The target is a DUF4274 domain-containing protein from Butyrivibrio, possibly just one domain of it.

Target sequence: MSINAEEIKEVRRAVYELDKDTVIKYVSELDNPEMLHVYASNYNWGDGFDIPKAIIDNPKCGLSTALMIFYGADGYTYLSGREENANMSKWNEFVTGLYYDIVNGKFLSNGIAFTVPLTKVQKYKLDKVVSPKETVFITDIDGEEMDICI

Starting binder sequence: MSPEFERALREEAERAKRELPGASEKEIRNAIEKEKPELRRLNARNPNSEAVEEFHRIVREVLA

Folding the sequences together gives this model.
């Protein structure tokens, strides 16, 4: 495992103990893409999009982390085309921006794994409707498993 | 929030409390959301909403 116990303790403190403004600074300045991914995999989505935005704006944020954040924010609802076009919500703004960042190649693979978090039925339905540029959303990425519960 | 959904959240919070002795409110909320993807998705679409506040209150009550 490439992330060690001290790194996990640091990320855990950021997830559970630091206030929002401190966390935004922390994730914006993190140089370790694995710690960034572990933070994102433990994000509490009821707390809004400011911290996720800081993560995806960090130059160390890789494709697997961005895809995990996209699905964590319920990108499945966005991709399936249901109801999002009539809503000017903060959710729609965040997910739309991240969608375009992903399809436009902002994020690169960096050795962290990604397993598409969809059932076989959900993947089948999406496969029927996605464009070629959207296949990235339904394609697993080989690499080191980093979705660590802390 | 429907009474049925509230009851289900209480049951999940009690289970998480038993499985994670000494866990903080935020730790319990994270554990529940990991087990209930539909709740996580609803919270993501409606952050800082009344529904999210009710979920937080239920967890807080169970931990009290």
């Amino acid at each position: 495992m490439s992330i060690n116990a001290e790194e996990i303790k640091e990320v855990r403190r950021a997830v559970y103990e630091l206030d929002k403004d401190t966390v935004i600074k922390y994730v914006s300045e993190l140089d370790n893409p694995e710690m960034l991914h572990v933070y994102a995999s433990n994000y509490n989505w009821g707390d809004g999009f400011d911290i996720p935005k800081a993560i995806i704006d960090n130059p160390k944020c890789g494709l697997s982390t961005a895809l995990m954040i996209f699905y964590g924010a319920d990108g499945y609802t966005y991709l399936s085309g249901r109801e999002e076009n009539a809503n000017m919500s903060k959710w729609n703004e965040f997910v739309t921006g991240l969608y375009y960042d992903i399809v436009n190649g902002k994020f690169l693979s960096n050795g962290i794994a990604f397993t598409v978090p969809l059932t076989k039925v959900q993947k089948y339905k999406l496969d029927k409707v996605v464009s070629p540029k959207e296949t990235v959303f339904i394609t697993d990425i080989d690499g080191e498993e980093m979705d660590i519960c802390i | 929030m429907s009474p049925e959904f509230e009851r289900a959240l209480r049951e999940e919070a009690e289970r998480a409390k038993r499985e994670l002795p000494g866990a903080s409110e935020k730790e319990i909320r994270n554990a529940i959301e990991k087990e209930k993807p539909e709740l996580r998705r609803l919270n993501a679409r409606n952050p800082n909403s009344e529904a999210v506040e009710e979920f937080h209150r239920i967890v807080r009550e169970v931990l009290a």

All structures and outcomes here are computed rather than measured, with each substitution's effect inferred from the predicted interface.

## Variant 1

Q: Does E33K/R40K weaken the starting design's binding?

A: Yes, greatly, by prediction, so the starting design stays. Binder E33 in helix 2 hydrogen bonds to target N44, and binder R40 in helix 3 rests against target W45. The variant cannot be placed reliably. Either reversing a charge or losing arginine's flat guanidinium group could be responsible.

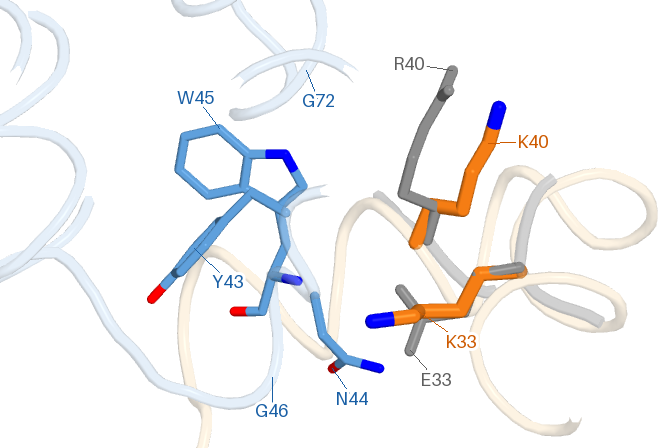
E33K/R40K overlaid on the earlier pose near target N44 and W45, with old side chains gray, new ones orange and target residues blue. Throughout, dashed lines are the polar contacts of just the one model drawn; a bond that most other predictions lack is treated as absent in the text.

## Variant 2

Q: Does the P47I/N48T variant bind less well than the best design so far?

A: Yes, it is predicted to bind less well and is dropped. In the binder's loop, I47 covers target G48 and F49 as proline did, but T48 loses the backbone hydrogen bond to target G46. Binder N30 and E33 also lose hydrogen bonds to target Y16 and N44, despite some new packing. Two β-branched residues may reshape the loop unfavorably.

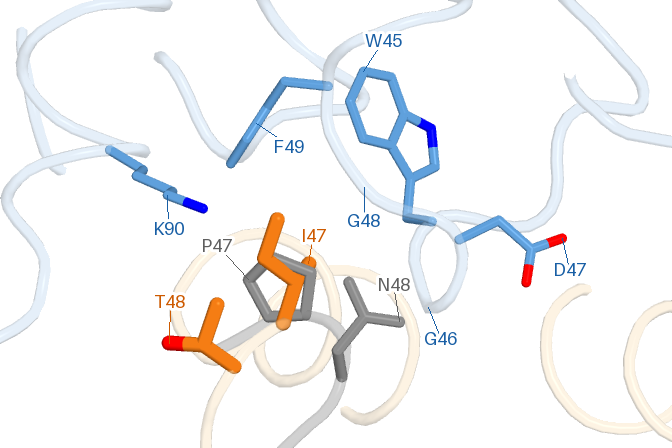
P47I/N48T beside target G46, G48 and F49.

## Variant 3

Q: Does K34A/N43V improve complementarity with the target?

A: No, predicted binding worsens sharply, and the pair is discarded. Binder K34 only grazes target N42, and binder N43 grazes target W45 and G46. Such light contacts do not explain why the model finds no convincing complex.

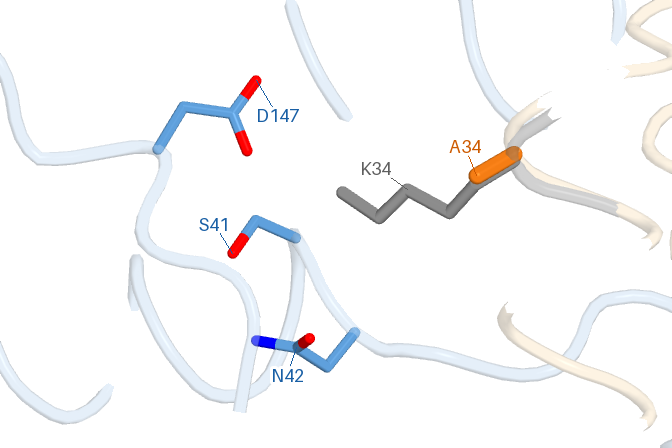
K34A overlaid on the earlier pose near target S41 and N42.

## Variant 4

Q: If the F5M/L39V variant were made, would it lose grip on the target?

A: No, its grip is predicted to tighten, and it becomes the best design so far. Neither binder position, in helices 1 and 3, holds a steady target contact before or after. However, binder E33 trades its hydrogen bond with target N44 for packing there and a bond to the target W45 backbone, while binder R40 gains one to the target Y71 backbone. Altered packing within the binder may seat its helices better.

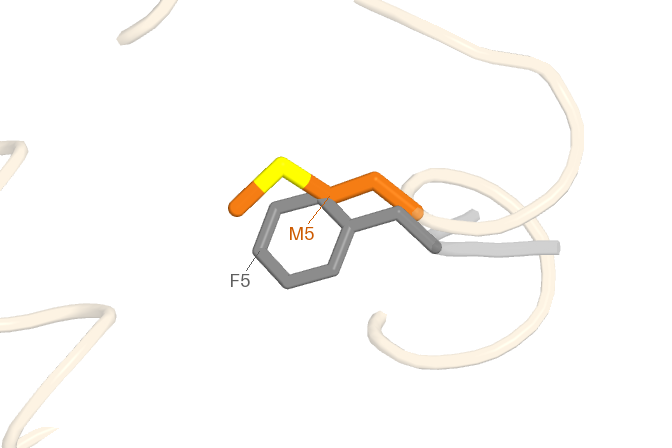
F5M, with no target residue close enough to draw.

## Variant 5

Q: Were the binder to carry K26S/N30R, how would it fare?

A: Likely far worse than the best design so far, which stands. In helix 2, binder K26 hydrogen bonds to the target V15 backbone, lies against target Y16 and forms a salt bridge with target D47. Binder N30 hydrogen bonds to target Y16, N42 and N44. No reliable pose remains. Serine lacks lysine's reach and charge, though arginine could also contribute.

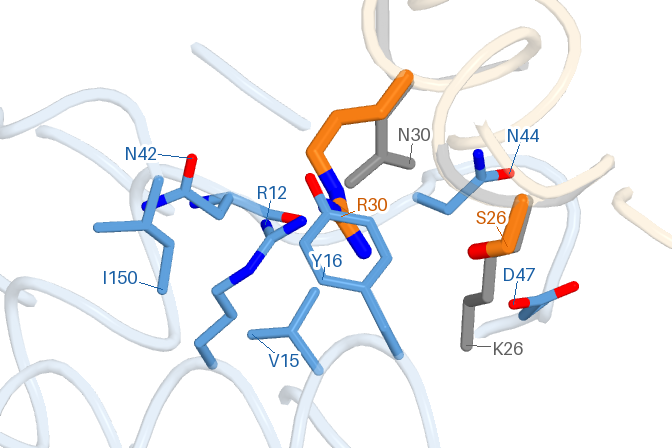
K26S/N30R overlaid on the earlier pose near target V15, Y16, N44 and D47.

## Variant 6

Q: Does N30E/V52P weaken binding?

A: Yes, the predicted loss is large, and neither substitution is kept. The complex becomes uncertain. Glutamate puts a negative charge where binder N30 meets target Y16, N42 and N44. Binder V52 merely brushes target G46, but proline there could distort helix 4.

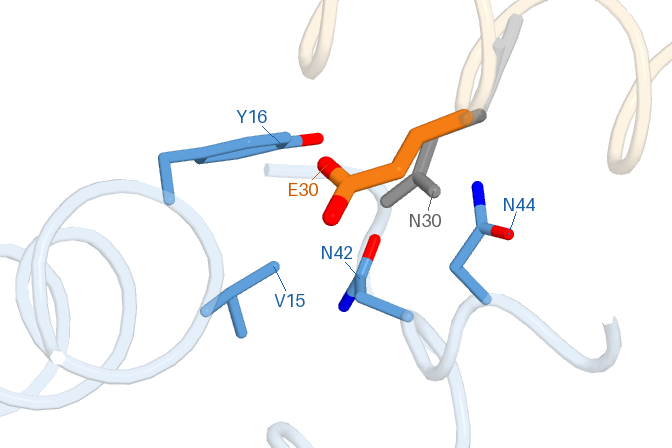
N30E overlaid on the earlier pose near target Y16, N42 and N44.

## Variant 7

Q: Does the K26F/E33Y variant bind less well than the best design so far?

A: Yes, far less well in the prediction, so it is set aside. No dependable pose emerges. Phenylalanine cannot reproduce binder K26's polar contacts with target V15 and D47, and tyrosine may be too bulky where binder E33 meets target N44 and W45.

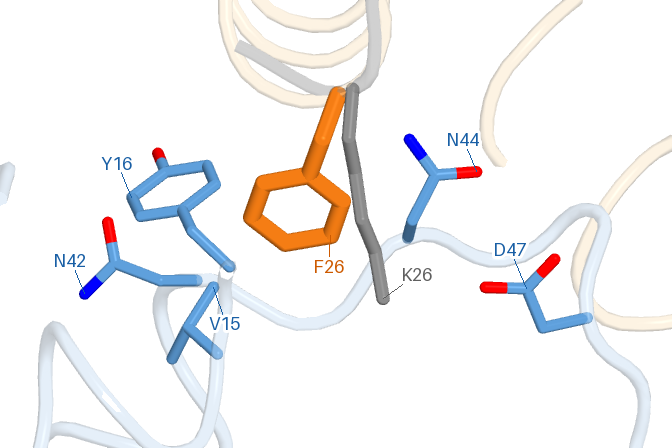
K26F overlaid on the earlier pose near target V15, Y16 and D47.

## Variant 8

Q: Does N48K/V52T improve complementarity with the target?

A: No, modelled binding worsens greatly, and the pair is dropped. Binder K48 loses the loop's backbone hydrogen bond to target G46 and sits near target K20, where like charges probably repel. Binder T52 skims target G46 as valine did. Farther away, binder R40 loses its bonds to the target Y71 and G72 backbone, and binder N30 stops packing against target Y16.

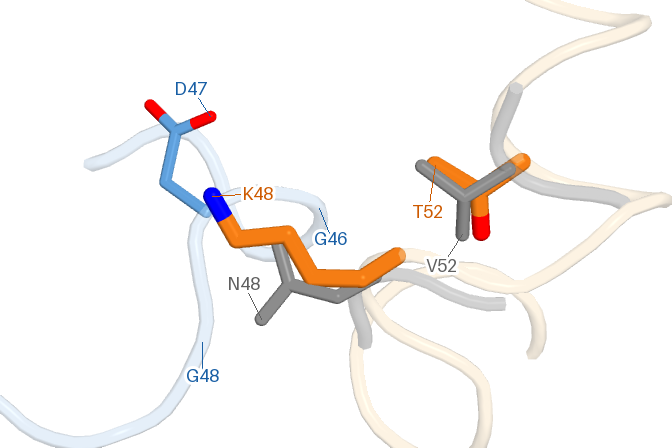
N48K/V52T beside target G46, D47 and G48.

## Variant 9

Q: If the E27D/R41Y variant were made, would it lose grip on the target?

A: Yes, its predicted grip loosens drastically, so it is not kept. Binder E27 pairs with target R12 and leans on target Y16, while binder R41 lies against target D74. The variant has no trustworthy pose. Aspartate shortens the reach toward the target's tyrosine, and R41Y removes a positive charge beside an acid, so either may matter.

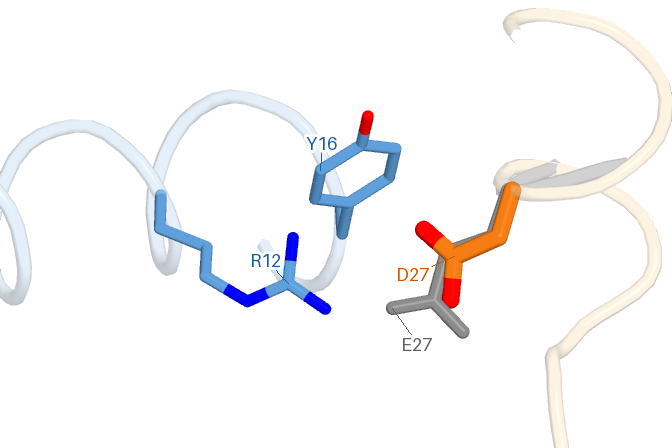
E27D overlaid on the earlier pose near target R12 and Y16.

## Variant 10

Q: Were the binder to carry K26Q/E27D, how would it fare?

A: Likely far worse, leaving the best design so far unchanged. The model cannot settle on a complex. Both binder residues originally lie against target Y16, and both replacements are shorter. Glutamine also lacks the charge to pair with target D47.

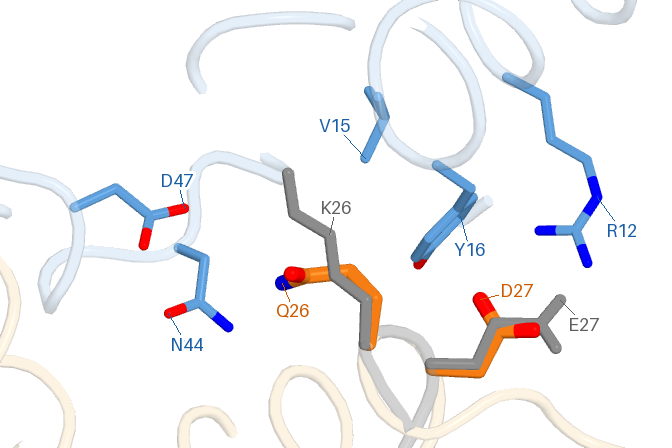
K26Q/E27D overlaid on the earlier pose near target R12, Y16 and D47.

## Variant 11

Q: Does E33I/P47Q weaken binding?

A: Yes, severely, according to the model, and the pair is discarded. No firm pose is found. Isoleucine's side chain cannot replace binder E33's hydrogen bond to the target W45 backbone, and flexible glutamine may cover target G48 and F49 less well than binder P47's ring.

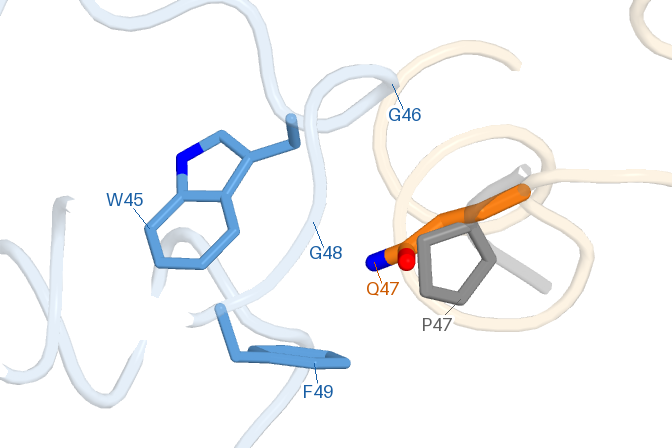
P47Q beside target G48 and F49.

## Variant 12

Q: Does the R45Y/V52L variant bind less well than the best design so far?

A: Yes, it is expected to bind much less well and is dropped. Binder R45 in helix 3 forms a salt bridge with target D74 and rests on target W91. Tyrosine might pack there but supplies no charge, and leucine adds bulk near target G46. With the pose uncertain, their effects cannot be separated.

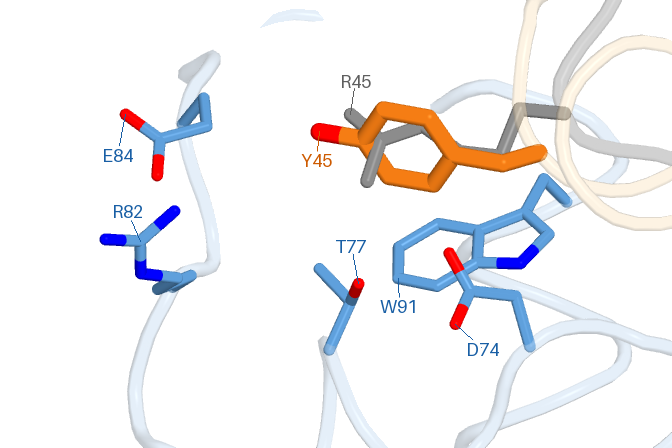
R45Y beside target D74, T77 and W91.

## Variant 13

Q: Does N43F/R45Y improve complementarity with the target?

A: No, computed binding is far worse, and neither substitution stays. Again no credible complex forms. Binder N43 now sits against target G46, where phenylalanine may not fit. R45Y recurs with a different partner, raising the suspicion that losing the salt bridge to target D74 is costly.

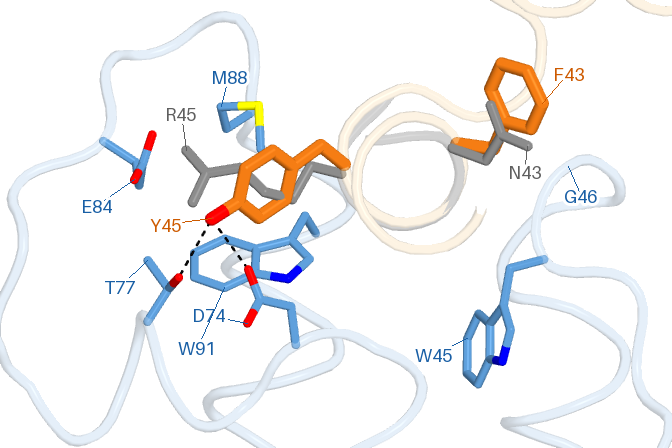
N43F/R45Y near target G46, D74 and W91.

## Variant 14

Q: If the N30R/P47H variant were made, would it lose grip on the target?

A: No, its predicted grip stays about the same, so the best design so far stands. Binder R30 replaces asparagine's contacts with packing on target Y16 and N42, a hydrogen bond to the target S41 backbone, and one from its own backbone to target N44. Binder H47 leaves target F49 but bonds to the target G48 backbone, and binder R29 gains a salt bridge with target D47. Arginine can therefore fit at binder position 30, which points toward K26S in variant 5 without proving it.

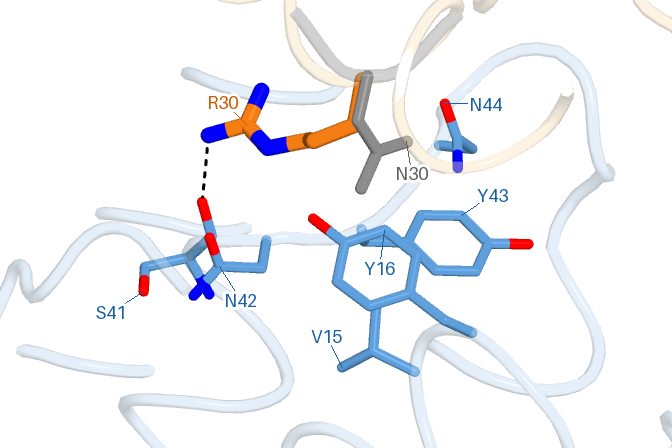
N30R beside target Y16, S41, N42 and N44.

## Variant 15

Q: Were the binder to carry R40I/V52L, how would it fare?

A: Likely far worse, so the pair is set aside. Binder R40 lies against target W45 and G72 and hydrogen bonds to the target Y71 and G72 backbone. Isoleucine has neither that reach nor those donors, which may explain the lack of a reliable pose, although V52L also appears in the poorly scoring variant 12.

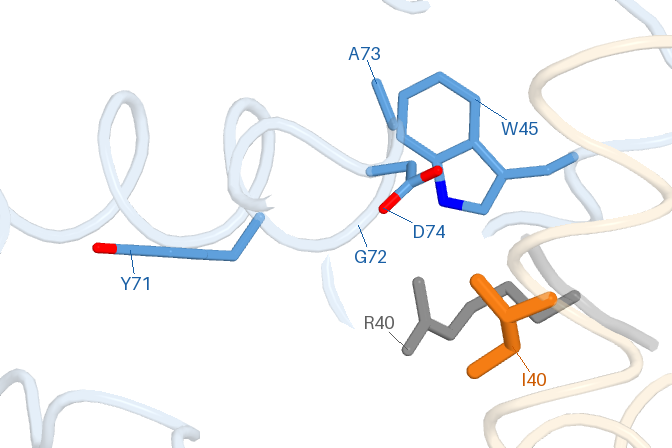
R40I overlaid on the earlier pose near target W45, Y71 and G72.

## Variant 16

Q: Does R29K/R45K weaken binding?

A: Yes, greatly, in the model, and neither is kept. Both charges survive, yet the pose becomes unreliable. Binder R29 hardly reaches target N44, whereas binder R45 engages target D74 and W91. That site may need arginine's broad guanidinium group as well as its charge.

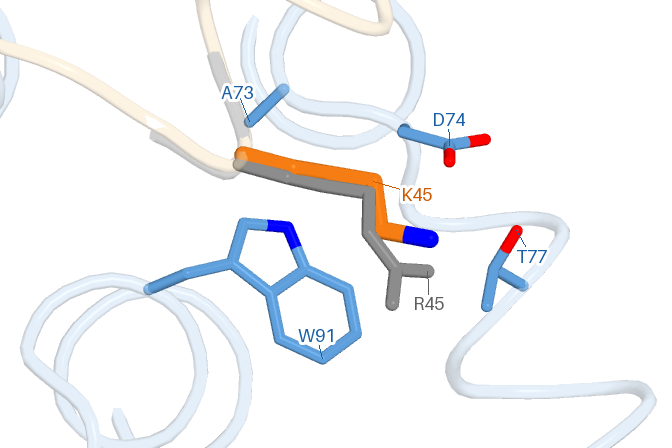
R45K overlaid on the earlier pose near target D74 and W91.

## Variant 17

Q: Does the E27K/N30G variant bind less well than the best design so far?

A: No, it is predicted to bind better and becomes the best design so far. Binder K27 gives up the salt bridge with target R12 but still lies against target Y16, and now packs on target I150 and hydrogen bonds to its backbone. Binder G30 sheds asparagine's hydrogen bonds and only brushes target N44. Binder K26 gains packing on target N44 but loses its salt bridge with target D47, and binder K34 leaves target C149. Glycine may let helix 2 settle differently while lysine reaches a new partner, but neither substitution is tested alone.

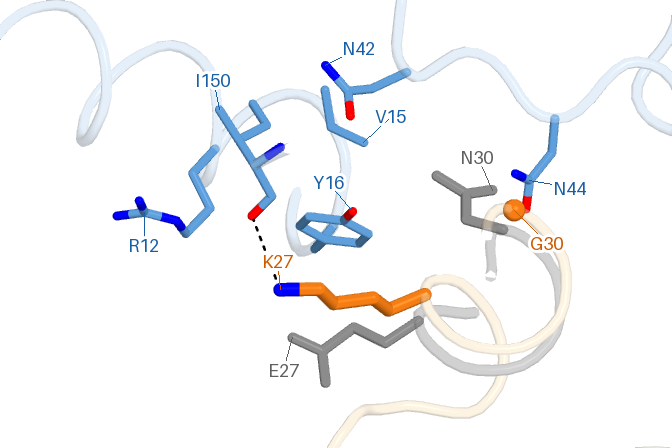
E27K/N30G among target R12, Y16, N44 and I150.

## Variant 18

Q: Does R15K/E54Q improve complementarity with the target?

A: No, predicted binding is essentially unchanged, so the pair is not adopted. These binder positions, in helices 1 and 4, make no lasting target contact in either form, which probably explains the tolerance.

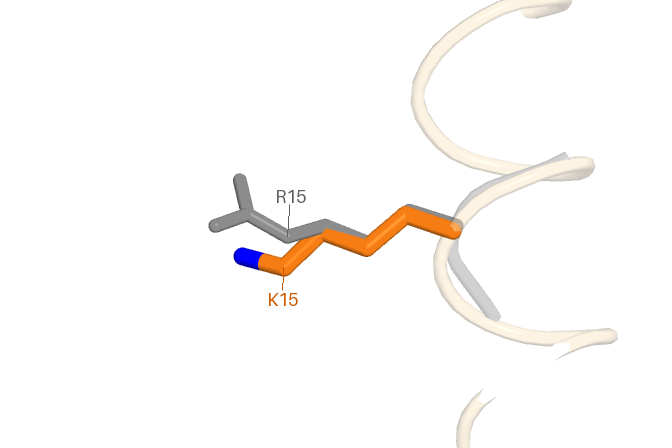
R15K, with no target residue within drawing range.

## Variant 19

Q: If the R15K/A16V variant were made, would it lose grip on the target?

A: No, its modelled grip stays about the same, and the best design so far is retained. Both binder residues lie in helix 1 and stay clear of the target before and after.

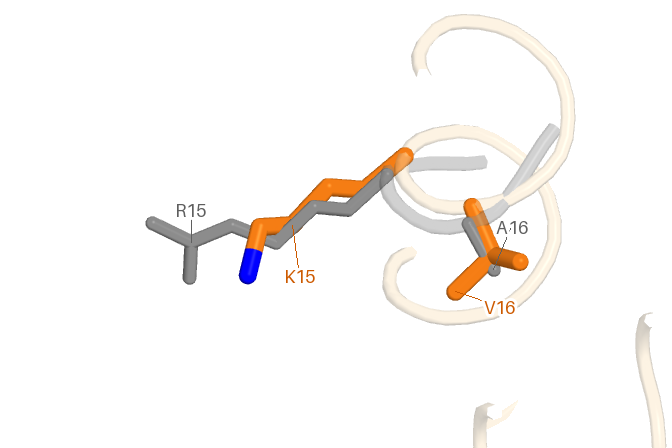
R15K/A16V, with no target residue near enough to show.

## What the predictions favor

The overall best is variant 17, carrying F5M/E27K/N30G/L39V. Its interface is confidently modelled, and it is predicted to bind far better than the starting design.

Final binder sequence: MSPEMERALREEAERAKRELPGASEKKIRGAIEKEKPEVRRLNARNPNSEAVEEFHRIVREVLA

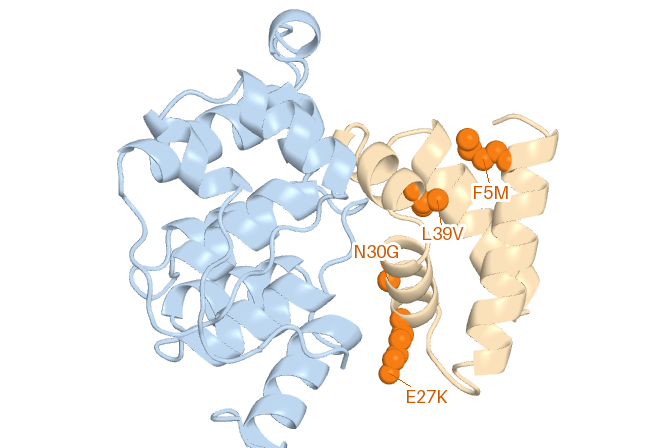
The final complex, with the target pale blue, the binder pale orange and side chains that differ from the start as orange spheres.

Because substitutions come in pairs, preferences at single positions are inferences. On binder helix 2, the predictions favor long side chains that pack and hydrogen bond to the target's backbone: K26 at target V15 and Y16, K27 at target Y16 and I150, E33 at target N44 and W45, and K34 at target S41. Binder position 30 accepts glycine or arginine with suitable partners, and the original salt bridges to target R12 and D47 appear dispensable.

On helix 3, they favor arginine: binder R40 against target W45 and the Y71 and G72 backbone, R41 beside target D74, and R45 bridging target D74 and W91. Compact binder residues complete the fit, with A44 on target W45 and A73, P47 on target G48 and F49, and N43, N48 and V52 around target G46.

The predictions argue against shortening binder residue 27, adding positive charge near target K20, or crowding target G46. Every variant replacing binder K26, E33, R40, R45 or V52 fares far worse in the model, so these are best preserved, with even lysine a doubtful substitute for the arginines.